# Side-chain swaps in a minibinder for an ABM domain-containing protein

The surface covered by the binder spans helices, strands and the adjoining loops of its target, an ABM domain-containing protein from Actinomycetes. It presents charged side chains alongside aromatic and aliphatic ones. The binder is a helical protein of 74 residues.

Target sequence: MITVVSTMQLKSNSENEWDHLIRERFKSAHDKEGWISGQLLAPSHEPSTRVIIGTWRSRQDWEAWHKDPAFLASRTRLDELQSVDHQTALYDVIEDAQGTN

Starting binder: SREELIELIEEVEYFKEYLEKRAKKGDGKNIKSNKIAIDKLDFMLSILKEMEDTGDYGEDEIDEIADEFYSLQQ

The two are predicted to dock like this:
């Protein structure tokens, strides 16, 4: 099980459209093999910064997702709305504690 | 596997072509950042193509390059 953390900077006034596209990606990824969970975060004092946290059953499932038509359809527009290239880090999940209810 | 290696080479080549087109358009990204990304893809291709030519490769080496490659995508 892996967790992928991506940090990006958005162009001014691109937040609403970018956030919408990511929410649509989360809906599409929900049906993908090996998707476990996703979070879209914004730092409290940085309105144009975003962090995406995605957890996948395996590295291979995360890799295969990049070939999905829904991922590819949004890639160019998401790239256009970002002011710099993003940063991504991969983590092996060594402990996974879930809340109930 | 050799199948995974060949597929990864093809994917890296396609993404490099995408970045080259993006660089020509000048679409709001730093031109130096594009060149750095393209240079990274060229380095990955050189390693992967050597693995293909010799048939001498470890699955861990392919996996490490794949992780770095997919980390470059949005």
């Amino acid at each position: 099980m892996i967790t992928v953390v991506s940090t990006m900077q958005l162009k001014s006034n691109s937040e609403n459209e970018w956030d919408h596209l990511i929410r649509e990606r989360f809906k599409s990824a929900h049906d993908k093999e090996g998707w476990i969970s996703g979070q879209l975060l914004a730092p409290s004092h940085e309105p144009s910064t975003r962090v995406i946290i995605g957890t996948w059953r395996s590295r291979q499932d995360w890799e295969a997702w990049h070939k999905d038509p829904a991922f590819l359809a949004s890639r160019t527009r998401l790239d256009e709305l970002q002011s710099v290239d993003h940063q991504t880090a991969l983590y092996d999940v060594i402990e996974d504690a879930q809340g109930t209810n | 596997s050799r199948e995974e290696l060949i597929e990864l080479i093809e994917e890296v080549e396609y993404f490099k072509e995408y970045l080259e087109k993006r660089a020509k358009k000048g679409d709001g990204k730093n031109i130096k950042s594009n060149k750095i990304a393209i240079d990274k893809l060229d380095f990955m291709l050189s390693i992967l193509k050597e693995m293909e030519d010799t048939g001498d490769y470890g699955e861990d080496e392919i996996d490490e390059i794949a992780d770095e490659f997919y980390s470059l995508q949005q």

Every structure and every verdict on binding here is predicted, and none has been measured. Each round applies one or more swaps to the template, the best design so far, and compares the result with it. Swaps always refer to binder residues. The first template is the starting binder, which cannot be placed reliably on the target.

## Round 1

E11K+Y18W ranks worse than the template. Both swaps lie in the first helix, where one reverses a charge and the other enlarges an aromatic ring. Neither design has a dependable binding position, so no contact explains the difference.

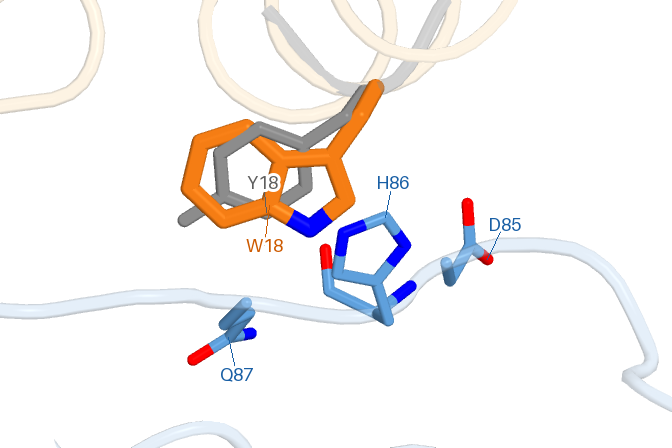
Y18W near target D85, H86 and Q87, with the old binder laid onto the new pose; in all close-ups the old side chain is gray, the new one orange and the target's residues blue. Each close-up shows one of several predicted models, with close polar atoms joined by dashes; only those that persist from model to model count as bonds in the text.

## Round 2

E7W gives a predicted loss. It replaces an acid in the first helix with a bulky indole. The pose remains uncertain, and the result shows only that tryptophan is disfavored here in the starting sequence.

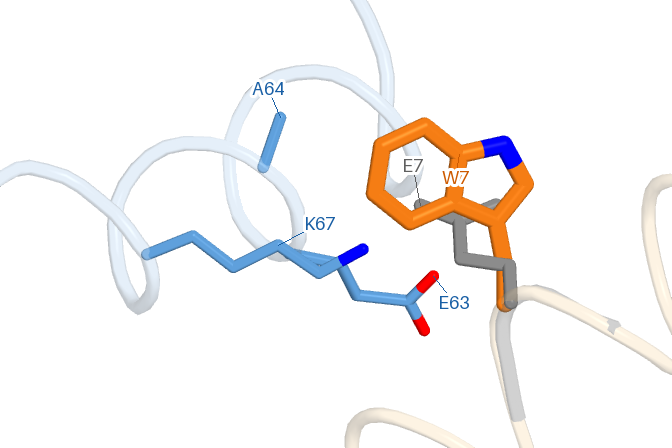
E7W beside target E63, A64 and K67, with the old binder laid onto the new pose.

## Round 3

With E7Y+L72K, predicted affinity falls. Position 7 again trades its acid for a ring, while a leucine in the third helix becomes positively charged. Without a settled interface, neither swap can be singled out.

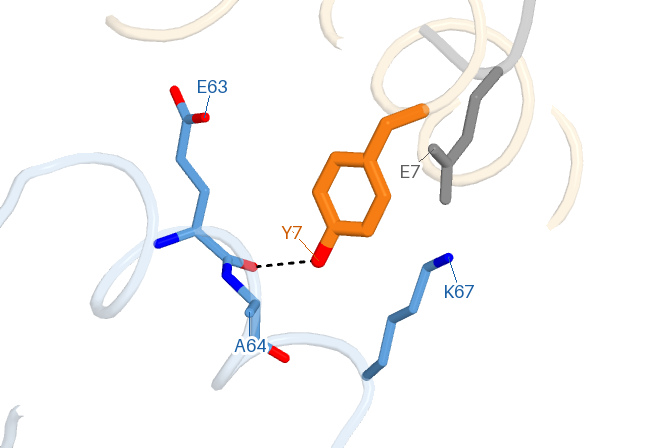
E7Y with target E63, A64 and K67.

## Round 4

D63L+Y70I is predicted to bind worse. Branched hydrocarbon side chains replace an acid and a tyrosine in the third helix, but this added hydrophobicity yields no trustworthy pose.

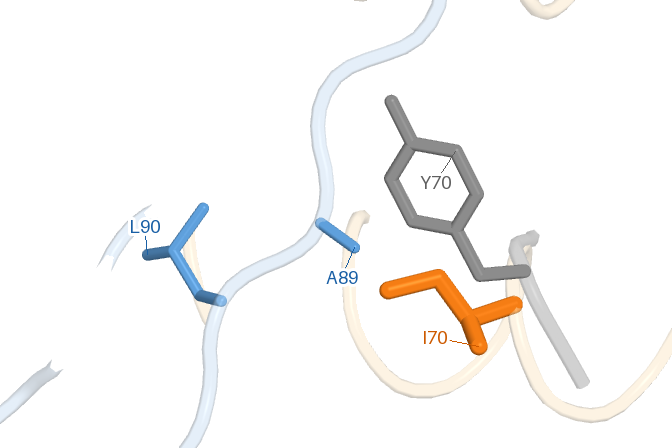
Y70I near target A89 and L90, with the old binder laid onto the new pose.

## Round 5

Y18K+Y70F ranks worse. The tyrosine in the first helix becomes a flexible cation, and the one in the third keeps its ring but loses its hydroxyl. The binder's placement is still too doubtful to supply a cause.

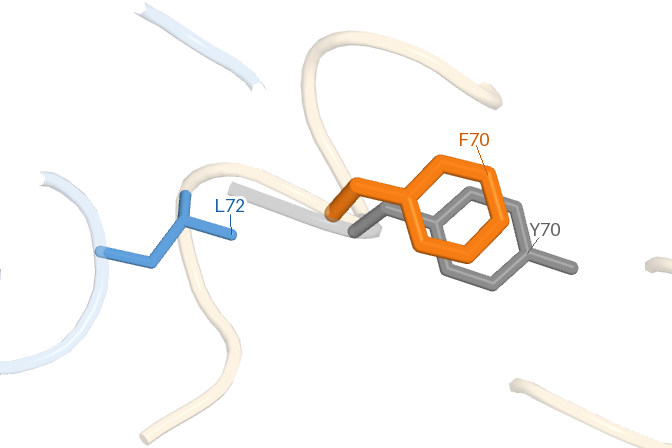
Y70F near target L72, with the old binder laid onto the new pose.

## Round 6

Predicted affinity falls with E7R+R22A. The pair reverses the charge at position 7 and removes an arginine farther along the first helix. Again there are no reliable contacts to compare, and the starting binder remains the template.

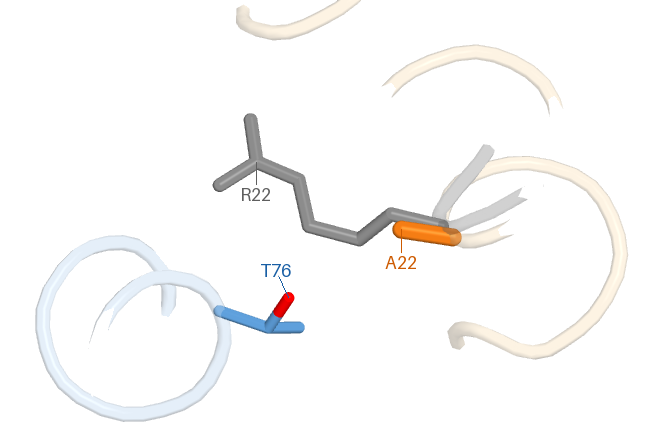
R22A near target T76, with the old binder laid onto the new pose.

## Round 7

L72M brings a predicted gain and becomes the template. The binder now adopts a credible pose, although its new methionine, near the end of the third helix, only grazes target H86. So light a contact hardly explains the result. The unbranched, more flexible side chain may instead help the end of the helix settle against the target.

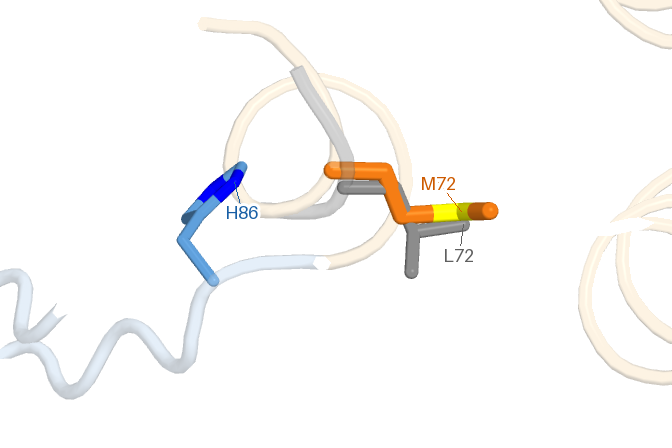
L72M with target H86.

## Round 8

E11W+Q74N is predicted to bind better, and both swaps are carried forward. Binder E11 forms a salt bridge with target K67, whereas W11 lies against that lysine and target L72. A broad indole suits such a patch because it can cover both a leucine and the hydrocarbon stem of a lysine.

At the binder's C-terminus, the shorter N74 preserves the glutamine's backbone hydrogen bond to target R25 and its hydrogen bond to Q82, while moving its packing from L78 to H86. Binder F15 and Y18 also come to rest on target R75, and Y18 stops packing against target D79. Closer seating of the first helix is a plausible reason for the gain, but the credit cannot be divided between the swaps.

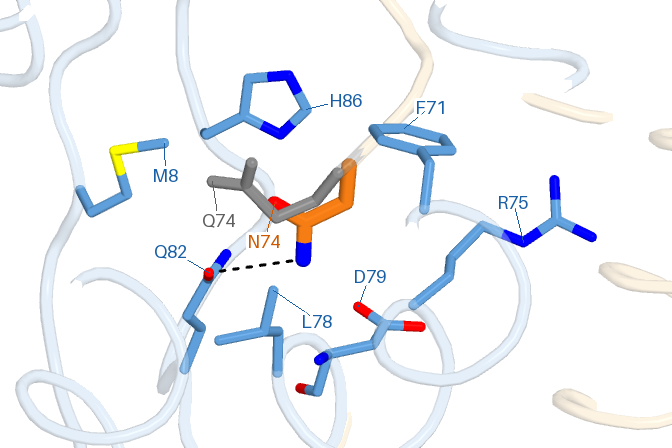
Q74N among target M8, F71, R75, L78, D79, Q82 and H86.

## Round 9

R22K+S71E produces a large predicted loss, and the pose becomes unreliable. In the template, R22 of the first helix forms salt bridges with target D79 and D85. Lysine retains the charge but lacks the broad guanidinium group that can span neighboring acids. Binder S71, in the third helix, touches target T88 and makes backbone hydrogen bonds to H86 and T88. Glutamate may be hard to accommodate so close to the target's strand, and either swap could be responsible.

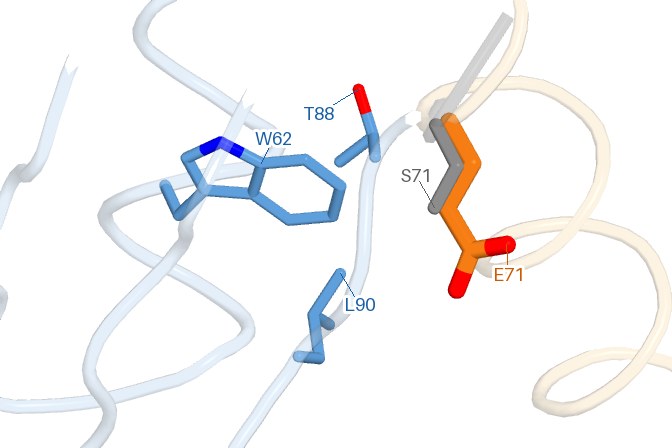
S71E with target W62, T88 and L90.

## Round 10

Y18L+Q73I ranks worse, and the pose shifts. Binder Y18 lies across target R75 and T76 and hydrogen-bonds to D79, while the leucine contacts target L72 instead. In the binder's tail, I73 keeps the glutamine's packing against target H66 and F71, adds L72 and R75, and gains a backbone hydrogen bond to R25. It gives up the hydrogen bond to R75 and the backbone bond to H86.

Elsewhere, binder Y14 and F15 meet target L72, and binder R22 meets T76. However, R22 loses its salt bridge to target D85, and binder K29 loses both its packing and its salt bridge with D79. The new nonpolar contacts apparently fail to repay the lost polar ones.

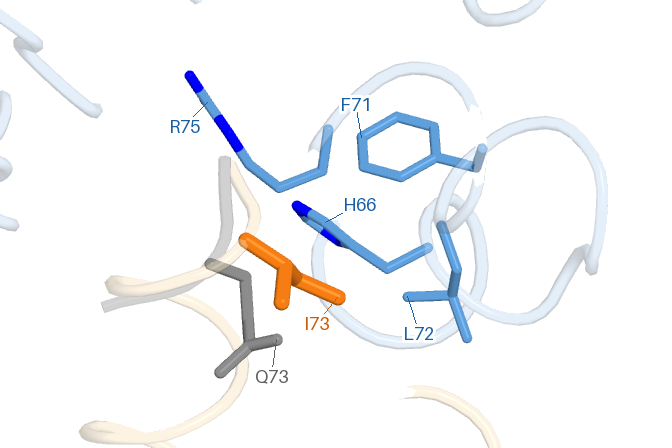
Q73I with target H66, F71, L72 and R75.

## Round 11

Predicted affinity falls sharply with Y18T+Y70N, and the binder no longer has a well-defined position. The template's Y18 covers target R75 and T76 and bonds to D79, while its Y70, on the third helix, rests against target W62, E63 and H66. Small polar residues offer much less surface than these rings, so the pair probably weakens the hold of both helices at once.

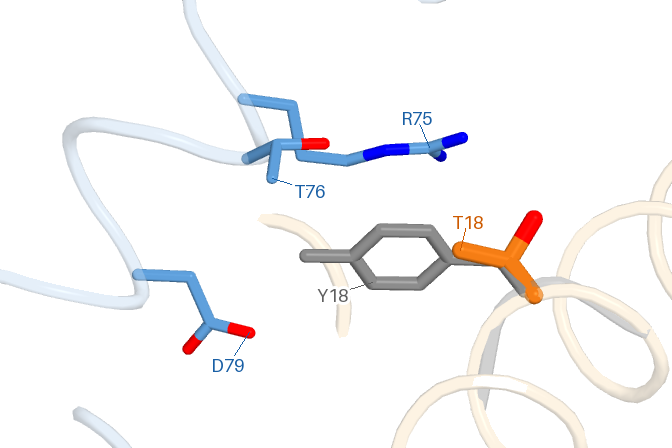
Y18T with target R75, T76 and D79, the variant laid onto the earlier design's pose.

## Round 12

F15L+S71R ranks far worse, leaving no dependable pose. Leucine removes the flat ring that binder F15 sets against target R75. Arginine introduces a long, charged side chain where binder S71 bonds through the backbone to target H86 and T88. Together with round 9, this suggests that position 71 tolerates charge poorly, though both rounds include another swap.

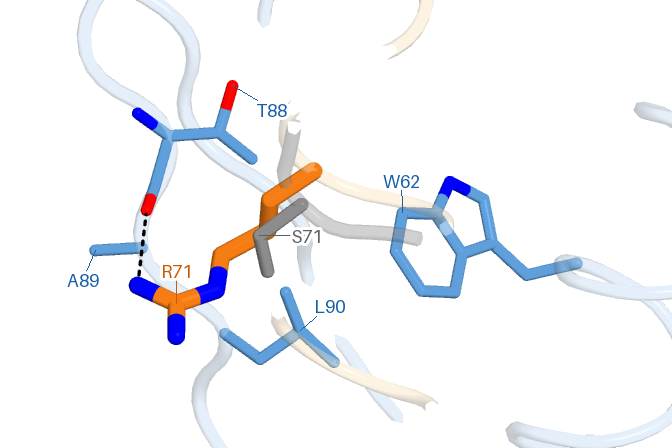
S71R with target W62, T88, A89 and L90.

## Round 13

K29G+N74D is predicted to bind far worse. Binder K29, in the second helix, leans on target D79 and forms salt bridges with D79 and D85, whereas glycine keeps no lasting contact. The terminal aspartate abandons the asparagine's partners, target R25, Q82 and H86. It instead hydrogen-bonds to S6, W62 and H66 and presses against W62 and T88.

Binder Q73 also loses its packing against target H66 and its backbone bond to H86. The displaced tail, the missing lysine and glycine's tendency to loosen a helix could each contribute.

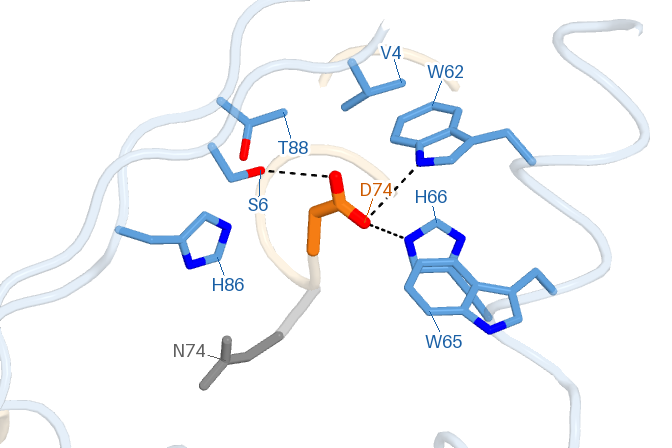
N74D among target V4, S6, W62, W65, H66, H86 and T88.

## Round 14

W11D+D67A gives a predicted loss. Aspartate at position 11 restores a salt bridge to target K67 but surrenders the indole's cover of K67 and L72. In the third helix, binder D67 contacts target R59 and L90 and forms a salt bridge with R59, yet sits close to the like charge of target E63. Alanine removes both the attraction and the repulsion and touches only R59. A preference for the ring at position 11 would agree with round 8, but it is not isolated here.

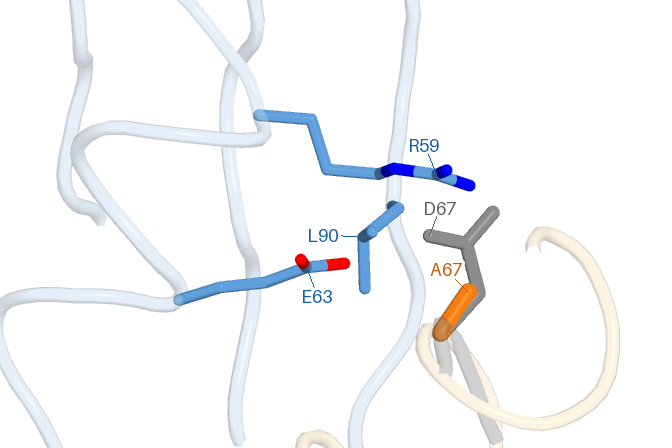
D67A with target R59, E63 and L90.

## Round 15

Q73V+N74H ranks far worse, and the pose is no longer secure. Valine cannot reproduce the hydrogen bond from binder Q73 to target R75, and it has less reach toward H66 and F71. Histidine puts a ring where the compact N74 bonds to target R25 and Q82 and rests on H86. The tail seems to depend on amides of suitable length.

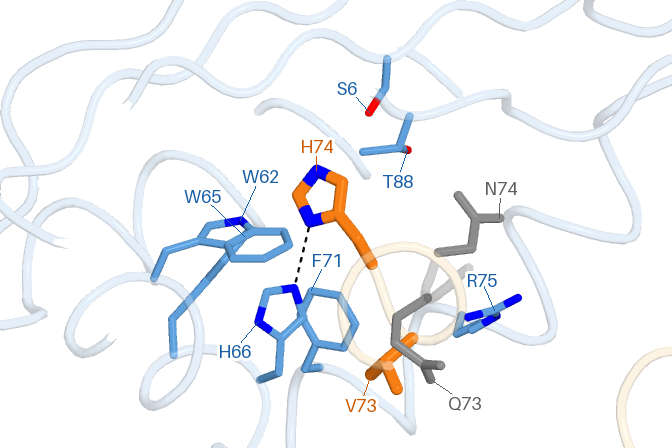
N74H and Q73V with target S6, W62, W65, H66, F71, R75 and T88.

## Round 16

With D67A+S71M, predicted affinity rises, and the pair enters the template. As in round 14, binder A67 keeps contact with target R59 while shedding the salt bridge, the contact with L90 and the repulsion from E63. Binder M71 retains the serine's backbone bonds to target H86 and T88 and extends its packing from T88 to L90.

An uncharged, flexible side chain plausibly suits this strand surface better than the glutamate or arginine tried earlier. The gain comes even though binder K29 loses its packing against target D79 and its salt bridge to D85. Since D67A appears in both a loss and a gain, its own effect is unresolved.

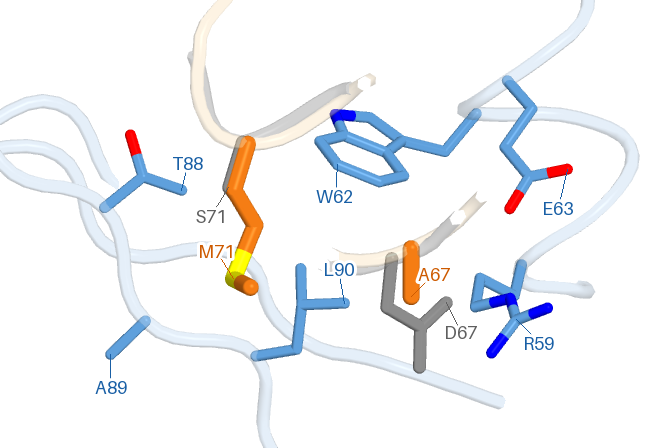
S71M and D67A with target R59, W62, E63, T88, A89 and L90.

## Round 17

E4A+N74S is predicted to bind worse. Position 4, in the first helix, has no persistent contact with the target as either residue. The template's N74 makes a backbone hydrogen bond to target R25, hydrogen-bonds to D79 and Q82, and rests on H86, whereas serine merely brushes H86. The shortened terminal side chain is the likelier cause, although an indirect effect of E4A cannot be excluded.

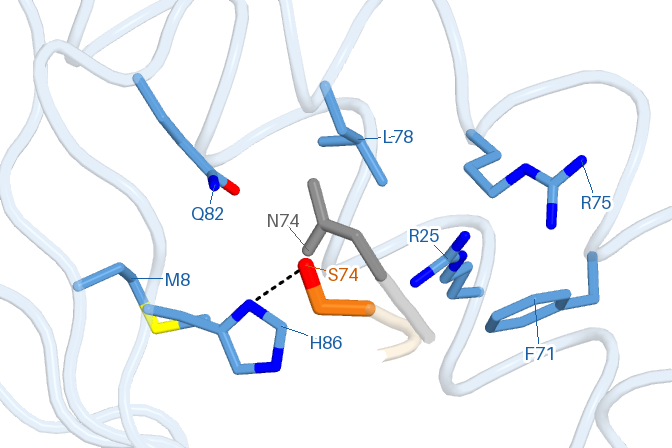
N74S among target M8, R25, F71, R75, L78, Q82 and H86.

## Round 18

E7D+D63S ranks better, and both swaps are kept. The shorter acid at position 7 preserves the salt bridge to target K67. In the third helix, binder S63 keeps the backbone bond to target R59 and replaces the aspartate's salt bridge with a hydrogen bond. The same partners are engaged before and after, so the contacts do not clearly explain the predicted gain.

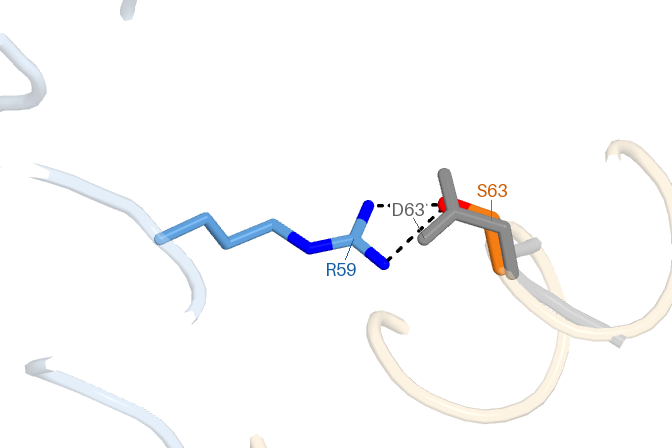
D63S with target R59.

## What the target wants from a binder

The best design is that of round 18, which carries E7D+E11W+D63S+D67A+S71M+L72M+Q74N. It ranks far better than the starting binder, and its interface is predicted with confidence.

Final binder: SREELIDLIEWVEYFKEYLEKRAKKGDGKNIKSNKIAIDKLDFMLSILKEMEDTGDYGEDEISEIAAEFYMMQN

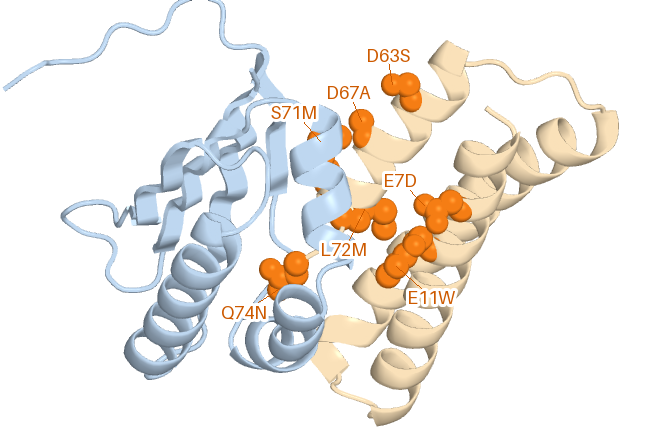
The whole final complex, with the target pale blue, the binder pale orange and the side chains that differ from the start as orange spheres.

Along the binder's first helix, the predictions favor aromatic residues flanked by charges that complement the target. W11 covers target K67 and L72, F15 and Y18 lie against R75, and Y18 also reaches T76 and D79. On one side, an acid at binder position 7 pairs with target K67. On the other, binder R22 bridges target D79 and D85, with binder S33 also bonding to D85.

On the third helix, the favored design has small, neutral residues at 63 and 67 facing target R59, and a tyrosine at 70 against W62, E63 and H66. Methionine at binder position 71 covers target T88 and L90, and methionine at 72 is the only swap shown to help by itself. The tail favors amides, with binder Q73 engaging target H66, F71, R75 and H86, and N74 engaging R25, D79, Q82 and H86.

The predictions argue against shrinking the interface aromatics, placing a charge at binder position 71, removing the acid at 7, or replacing the tail's final amides. Most of these cautions rest on paired swaps, so they apply more firmly to the combinations tried than to any single residue.